Reshaping a nanobody against an XRE family transcriptional regulator

The target was an XRE family transcriptional regulator from the Terrabacteria group.

Target sequence: MPESFGQRLGRLRALHGWTQQALADRLALSRVAISHFEMGLATPSERTVILLAGLFRLEPHELVADTFYPEGKSLRLPSVAPRYSEVELQLALCARDLAWCERLPAARAEMLLHWQTNLEQLHRNCVDLHERQLIQAMLAQLS

Starting nanobody, numbered sequentially along the chain: EVQLVESGGGLVQAGGSLRLSCVASGITDGLNFLAWYRQPPGNERDWVATIVLRVPVYADSVKGRFTVSRDNAKNTLYLQMNSLEPEDTATYYCWDYVRRIWGQGTLVTVSS

A model of the two together, with the target as the first chain:
């Protein structure tokens, strides 16, 4: 029997060492949504497949090939997915948190310290010049 | 529903200037982490510039010639392109890292 899309999703996630929560965070989805995709209880939209393909560094058709992903949805997938890096994800989450915390000033100090610590660690471990520049630009905005 | 719509592309002579706009509809929390990418004909999409909150970061190939800015009141990201060269010919896309969406693109053609 071919691998189901849910089984493939779980396998790819595990190969990257990610929990369901970690994958959900990378996609701005709930962990429950990831669990439902993996169990076959829900079918991800074309947009979600495109994001997953980019995250796993696959093309969208490769991701769904030889699974039970609906053929009608598969035909609407583009041939190329945008790439999405861990650095870009962390910076996107930080930007989202900062926008949210503008409405809750009391939580801001803890949020800034959390992100300063995490982004400093990310910067120390990052070798890509473009990504290092993005991290440094965000850090400058947190102080 | 959030959408990004680019405009301002066109045909321009080498050495000329263009200003691209990316209007973000459906956004209520500001434009905090956005980028410009470009895709030359027959090639992959390349990073051009990113605005991180208020700080712009540029690819080496465009530093000094391109400037990113934004107008939060209009929910618009701008790309001012000066001293254009034929290698700048591409479809330019706006990317929102937070919402993970692309615009439809706007074509820039720089003739020699």
């Amino acid at each position: 029997m071919p691998e189901s899309f849910g089984q493939r999703l779980g396998r790819l996630r595990a190969l990257h060492g990610w929990t369901q929560q970690a994958l959900a965070d990378r996609l701005a989805l709930s962990r429950v949504a990831i669990s439902h995709f993996e169990m076959g209880l829900a079918t991800p939209s074309e947009r979600t497949v495109i994001l997953l393909a980019g995250l796993f560094r696959l093309e969208p058709h490769e991701l769904v090939a030889d699974t039970f992903y609906p053929e009608g949805k598969s035909l609407r997938l583009p041939s190329v997915a945008p790439r999405y890096s861990e650095v870009e994800l962390q910076l996107a989450l930080c930007a989202r948190d900062l926008a949210w915390c503008e409405r809750l000033p009391a939580a801001r100090a803890e949020m800034l310290l959390h992100w300063q610590t995490n982004l400093e660690q990310l910067h120390r471990n990052c070798v890509d010049l473009h990504e290092r520049q993005l991290i440094q630009a965000m850090l400058a905005q947190l102080s | 529903e959030v959408q990004l719509v680019e405009s301002g592309g066109g045909l321009v002579q080498a050495g000329g200037s263009l200003r691209l706009s990316c209007v973000a509809s459906g956004i209520t929390d500001g434009l905090n982490f956005l980028a410009w990418y470009r895709q030359p004909p027959g090639n992959e999409r390349d990073w051009v510039a990113t605005i991180v909150l208020r700080v712009p970061v540029y690819a080496d190939s465009v530093k000094g010639r391109f400037t990113v800015s934004r107008d939060n009141a209009k929910n618009t990201l701008y790309l001012q392109m000066n001293s254009l060269e034929p290698e700048d010919t591409a479809t330019y896309y706006c990317w929102d890292y937070v919402r993970r969406i692309w615009g439809q693109g706007t074509l820039v053609t720089v003739s020699s």

Every structure and every effect on binding described here was computed rather than measured.

The first design made two swaps in the nanobody, asparagine 32 to aspartate in CDR1 and isoleucine 101 to valine in CDR3. Asn32 had only grazed the target's Ala95 and Ala99, and Ile101 had just reached its Arg47. In terms of predicted binding, the pair was a step backward from the starting sequence, which remained the parent. No reliable bound structure emerged. A negative charge beside two alanines may have been unwelcome, but neither swap was tested alone.

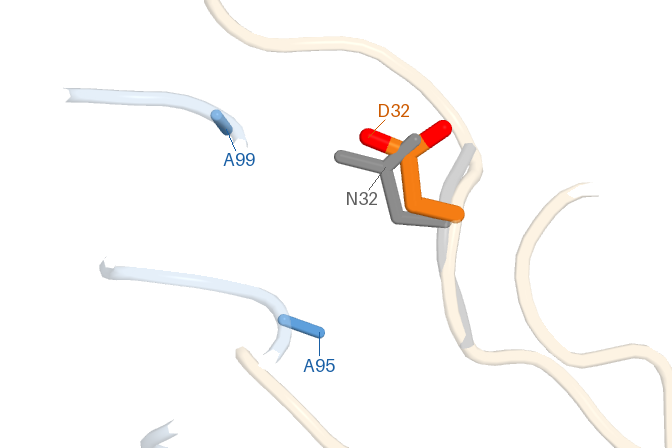
Asparagine 32 to aspartate, overlaid on the parent pose, with the old side chain in gray, the new one in orange and the target's Ala95 and Ala99 in blue. Dashes in these pictures mark polar contacts in a single prediction; a bond that most other predictions lack is treated as absent in the text.

The next design changed aspartate 29 to proline, at a CDR1 position that lightly brushed the target's Ala99. Modelling suggested poorer binding, and the swap was dropped. The nanobody could not be placed with confidence. Proline removes a charge and restricts the backbone, but the contacts did not reveal whether either mattered here.

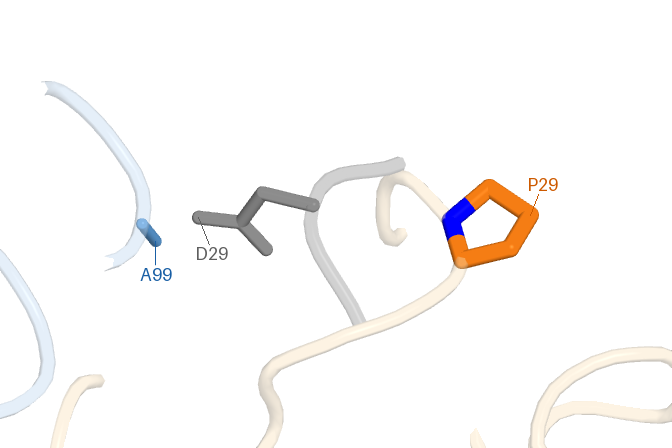
Aspartate 29 to proline, overlaid on the parent pose beside the target's Ala99.

Isoleucine 101 to methionine revisited the CDR3 residue at the fringe of the target's Arg47. The prediction came out better, and this became the parent sequence. Met101 made no lasting contact with the target, so any benefit was probably indirect. A flexible, unbranched side chain may have let the loop settle more comfortably.

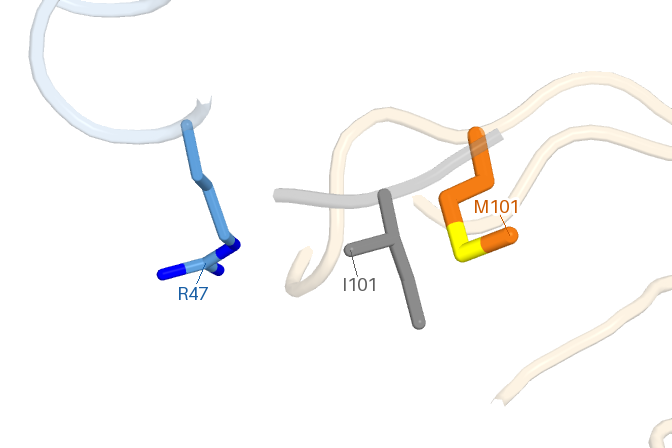
Isoleucine 101 to methionine, with the target's Arg47.

Next door in CDR3, arginine 100 to lysine replaced a side chain that rested against the target's Tyr84. Per the model, binding moved sharply downward from the parent sequence, and arginine stayed. There was no trustworthy pose to inspect. Since lysine kept the positive charge, the missing feature may have been arginine's broad, flat guanidinium group, which can lie against aromatic and aliphatic surfaces.

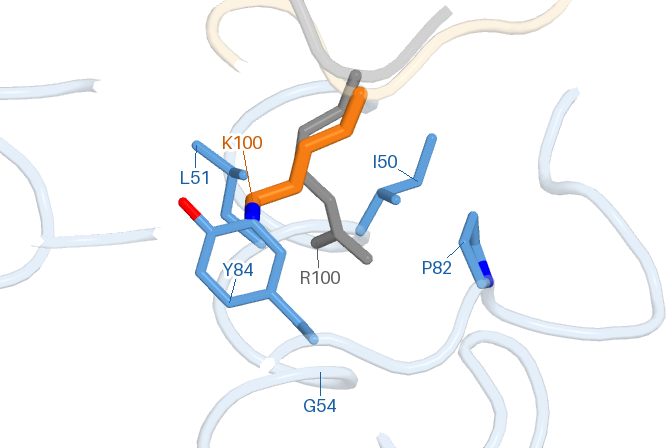
Arginine 100 to lysine, overlaid on the parent pose near the target's Ile50, Leu51, Pro82 and Tyr84.

In CDR2, valine 57 to threonine altered a residue that leaned on the target's Gln133 and Leu134. For predicted binding this was a large step backward, and the swap was discarded. No convincing complex formed. Threonine is nearly the same shape as valine but has a hydroxyl in place of a methyl, so the likely cost was putting a polar group against the target's leucine.

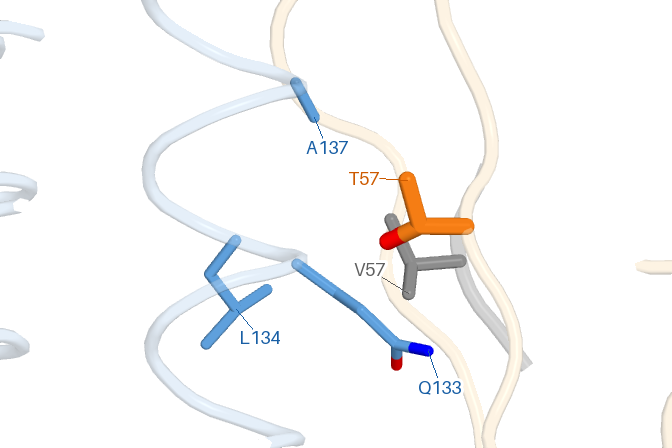
Valine 57 to threonine, with the target's Gln133, Leu134 and Ala137.

Valine 52 to tyrosine changed another CDR2 residue, this one nestled against the target's Ala137 and Met138. The calculation suggested much poorer binding, so valine was kept. The variant's placement was uncertain. A space on a helix surface that suited valine probably had too little room for a large ring tipped with a hydroxyl.

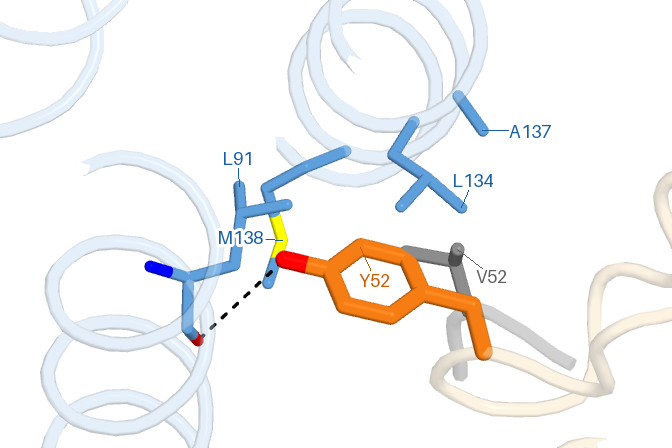
Valine 52 to tyrosine, with the target's Leu91, Leu134, Ala137 and Met138.

Back in CDR3, valine 98 to leucine lengthened a side chain that touched the target's Ala92. The computed verdict was better, and the design became the parent sequence. The nanobody's Leu98 met both Ala92 and Arg96 of the target. Elsewhere, its Leu53 gained contact with the target's Ala95, and the backbone of its Arg99 formed a hydrogen bond to the target's Arg47. Leucine's extra reach plausibly gave a closer fit against the alanine and the hydrocarbon stem of Arg96.

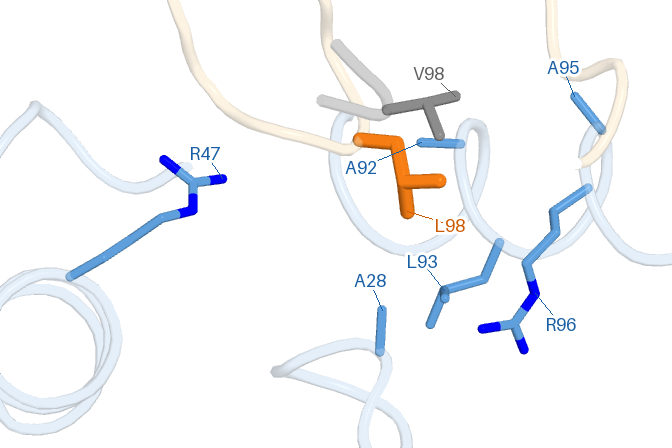
Valine 98 to leucine, with target residues including Arg47, Ala92, Ala95 and Arg96.

Aspartate 29 to proline was then tried on this parent, where Asp29 still only skimmed the target's Ala99. Predicted binding moved neither clearly up nor down, and the parent sequence was retained. Pro29 had no consistent contact with the target. Trading one marginal side chain for another apparently mattered little in this background.

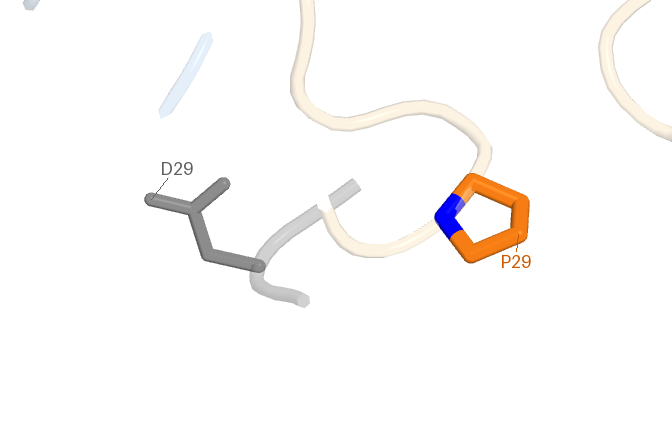
Aspartate 29 to proline, with the parent nanobody overlaid on the new pose and no target residue near enough to draw.

Leucine 98 to phenylalanine put an aromatic ring at the CDR3 position facing the target's Ala92 and Arg96. In terms of modelled binding it was a step backward, and leucine stayed. Phe98 touched the same two residues, and the nanobody's Tyr37 even gained a hydrogen bond to the target's Glu88. The contacts therefore did not explain the loss, though a rigid ring may have fitted the site less well than leucine.

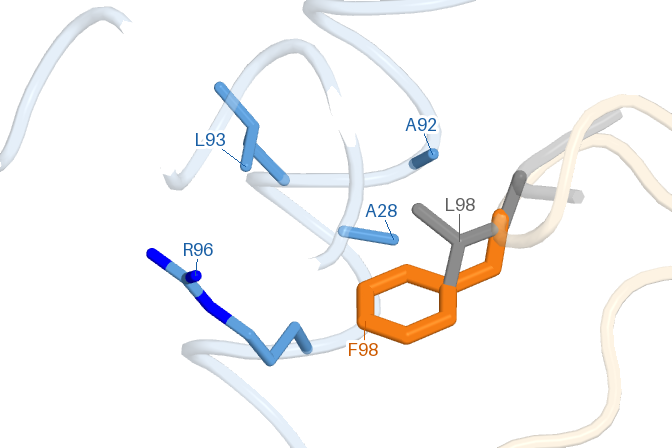
Leucine 98 to phenylalanine, with the target's Ala28, Ala92, Leu93 and Arg96.

Threonine 50 to isoleucine changed a CDR2 residue lying against the target's Leu134. Modelling pointed to far poorer binding, and the swap was left behind. No dependable pose came out. Although isoleucine is often a good neighbour for leucine, it may have been too bulky here, or threonine's hydroxyl may have helped hold the nanobody's local shape.

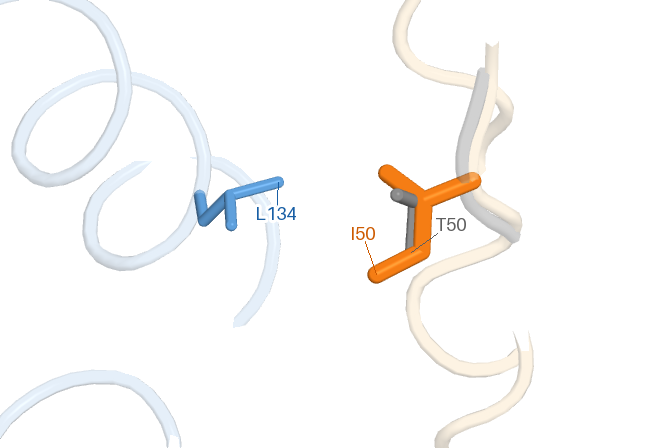
Threonine 50 to isoleucine, overlaid on the parent pose beside the target's Leu134.

Tyrosine 97 to tryptophan enlarged the CDR3 ring that sat against the target's Glu88. The predicted result was far worse, so tyrosine remained. The bound arrangement was too uncertain to read. An aromatic ring alone was apparently not enough, and tyrosine's narrower shape or its hydroxyl may have suited the surroundings of the glutamate.

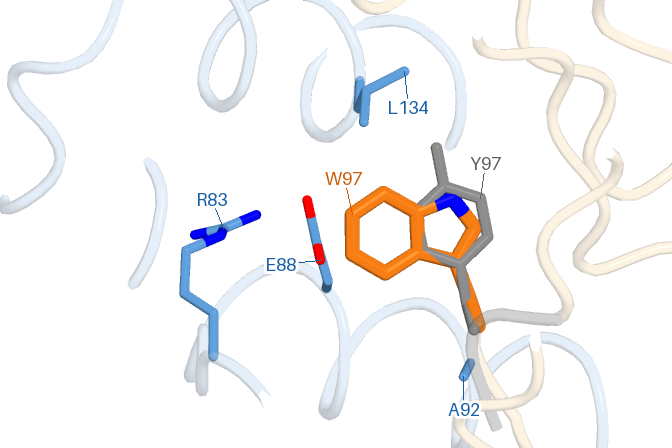
Tyrosine 97 to tryptophan, overlaid on the parent pose with the target's Arg83, Glu88, Ala92 and Leu134.

Another design combined aspartate 29 to proline with leucine 34 to alanine, both in CDR1. Asp29 had made only glancing contact with the target's Ala99, and Leu34 had no stable contact with the target. Per the model, binding moved upward, and both swaps entered the parent sequence. Pro29 now sat against Ala99, and the nanobody's Asn32 formed a hydrogen bond to the backbone of the target's Ala95, while Ala34 stayed out of the interface. Proline alone had made no clear difference on the same parent, so the gain appeared to need Ala34, either by itself or together with proline. A smaller residue there may have let CDR1 shift toward the target helix.

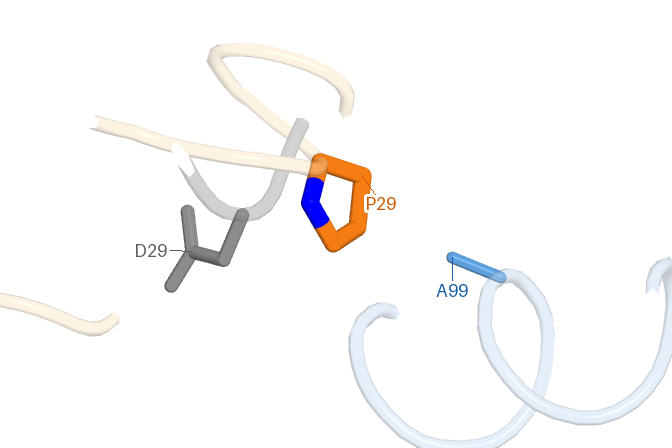
Aspartate 29 to proline, with the target's Ala99.

Phenylalanine 33 to glycine in CDR1 came paired with leucine 98 to proline in CDR3. Phe33 had covered the target's Glu88, Leu91 and Ala92, and the leucine had lain against its Ala92 and Arg96. For expected binding, this was a major step backward, and neither swap was kept. The model found no convincing way to seat the nanobody. Losing nonpolar surface from two sites on the same target helix was a likely cause, as was altered loop shape, but the two swaps' effects could not be separated.

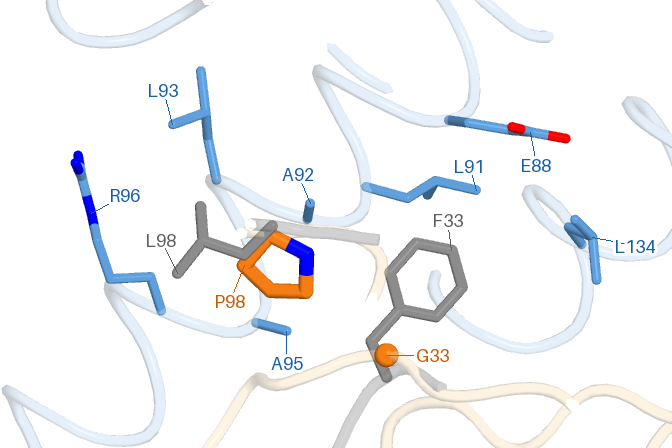
Phenylalanine 33 to glycine and leucine 98 to proline, overlaid on the parent pose with target residues including Glu88, Leu91, Ala92 and Arg96.

Leucine 98 to valine restored the nanobody's original residue opposite the target's Ala92 and Arg96. The calculation suggested much poorer binding, and leucine was retained. Val98 still touched both residues, but in CDR2 the backbones of Val52 and Arg54 lost their hydrogen bonds to the target's Gln141. The shorter side chain may have changed how the whole nanobody sat, with consequences well away from the swap.

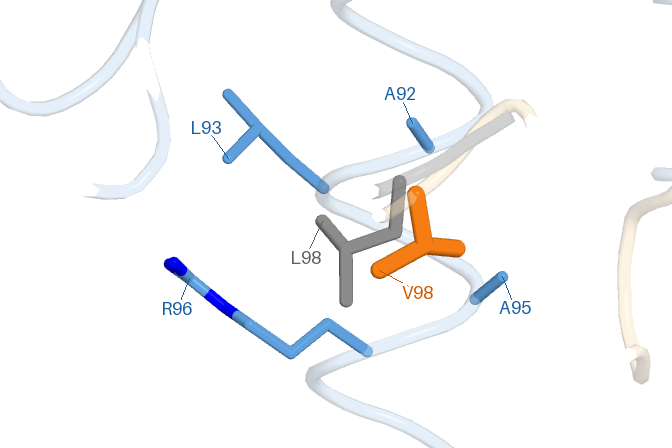
Leucine 98 to valine, with the target's Ala92, Leu93, Ala95 and Arg96.

Leucine 53 to phenylalanine changed a CDR2 residue tucked among the target's Ala95, Leu98, Met138 and Gln141. The model's call was worse, and the parent sequence stood. Phe53 kept all four neighbours, and the nanobody's Phe33 gained contacts with the target's Ala95 and Met138. However, the hydrogen bond from Asn32 to the target's Ala95 backbone disappeared, as did those from the Val52 and Arg54 backbones to its Gln141. The larger ring probably nudged these partners out of alignment, at a cost the added packing did not repay.

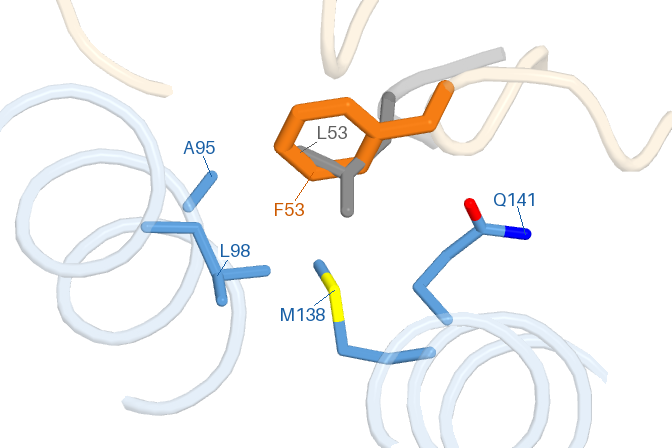
Leucine 53 to phenylalanine, with the target's Ala95, Leu98, Met138 and Gln141.

Phenylalanine 33 to valine and tyrosine 97 to lysine together replaced two nanobody rings that met the target's Glu88, with Phe33 also reaching its Leu91 and Ala92. Computed binding moved steeply downward, and the design was set aside. With no reliable pose, there was no evidence that lysine paired with the glutamate. Lost aromatic packing was a plausible reason, though either swap could have been responsible.

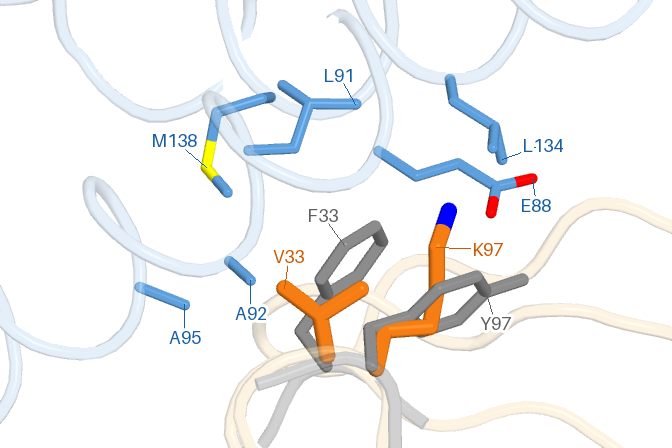
Phenylalanine 33 to valine and tyrosine 97 to lysine, overlaid on the parent pose with target residues including Glu88, Leu91 and Ala92.

The best design overall carried aspartate 29 to proline, leucine 34 to alanine, valine 98 to leucine and isoleucine 101 to methionine. It was predicted to bind far better than the starting nanobody, with moderate confidence in the modelled interface.

Final sequence: EVQLVESGGGLVQAGGSLRLSCVASGITPGLNFAAWYRQPPGNERDWVATIVLRVPVYADSVKGRFTVSRDNAKNTLYLQMNSLEPEDTATYYCWDYLRRMWGQGTLVTVSS

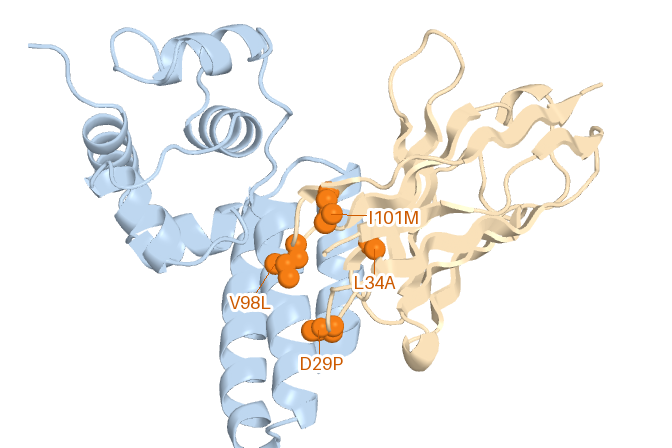
The whole final complex, with the target in pale blue, the nanobody in pale orange and the side chains that differ from the start as orange spheres.

The predictions favored a binder that met this target's helices with closely sized, mostly nonpolar side chains. At nanobody position 98, facing the target's Ala92 and Arg96, leucine did better than both valine and phenylalanine. In CDR2, they favored compact Val52, medium-sized Leu53 and nonpolar Val57 along the target's Gln133 to Gln141 stretch, with threonine preferred to isoleucine at position 50. They also supported keeping the nanobody's Tyr97 against the target's Glu88, and its Arg100 near the target's Arg47 and Leu51. The nanobody's Phe33 looked important too, although it was only changed alongside other residues, and its Trp47, against the target's His130, was never varied.

Around that core, the predictions favored preserving the hydrogen bonds to the target's Arg47, Ala95 and Gln141, and they rewarded changes at or behind the rim of the interface, namely Met101 and the pairing of Pro29 with Ala34. The things to avoid were larger rings at nanobody positions 52, 53, 97 and 98, a hydroxyl at 57, and lysine as a stand-in for arginine at 100.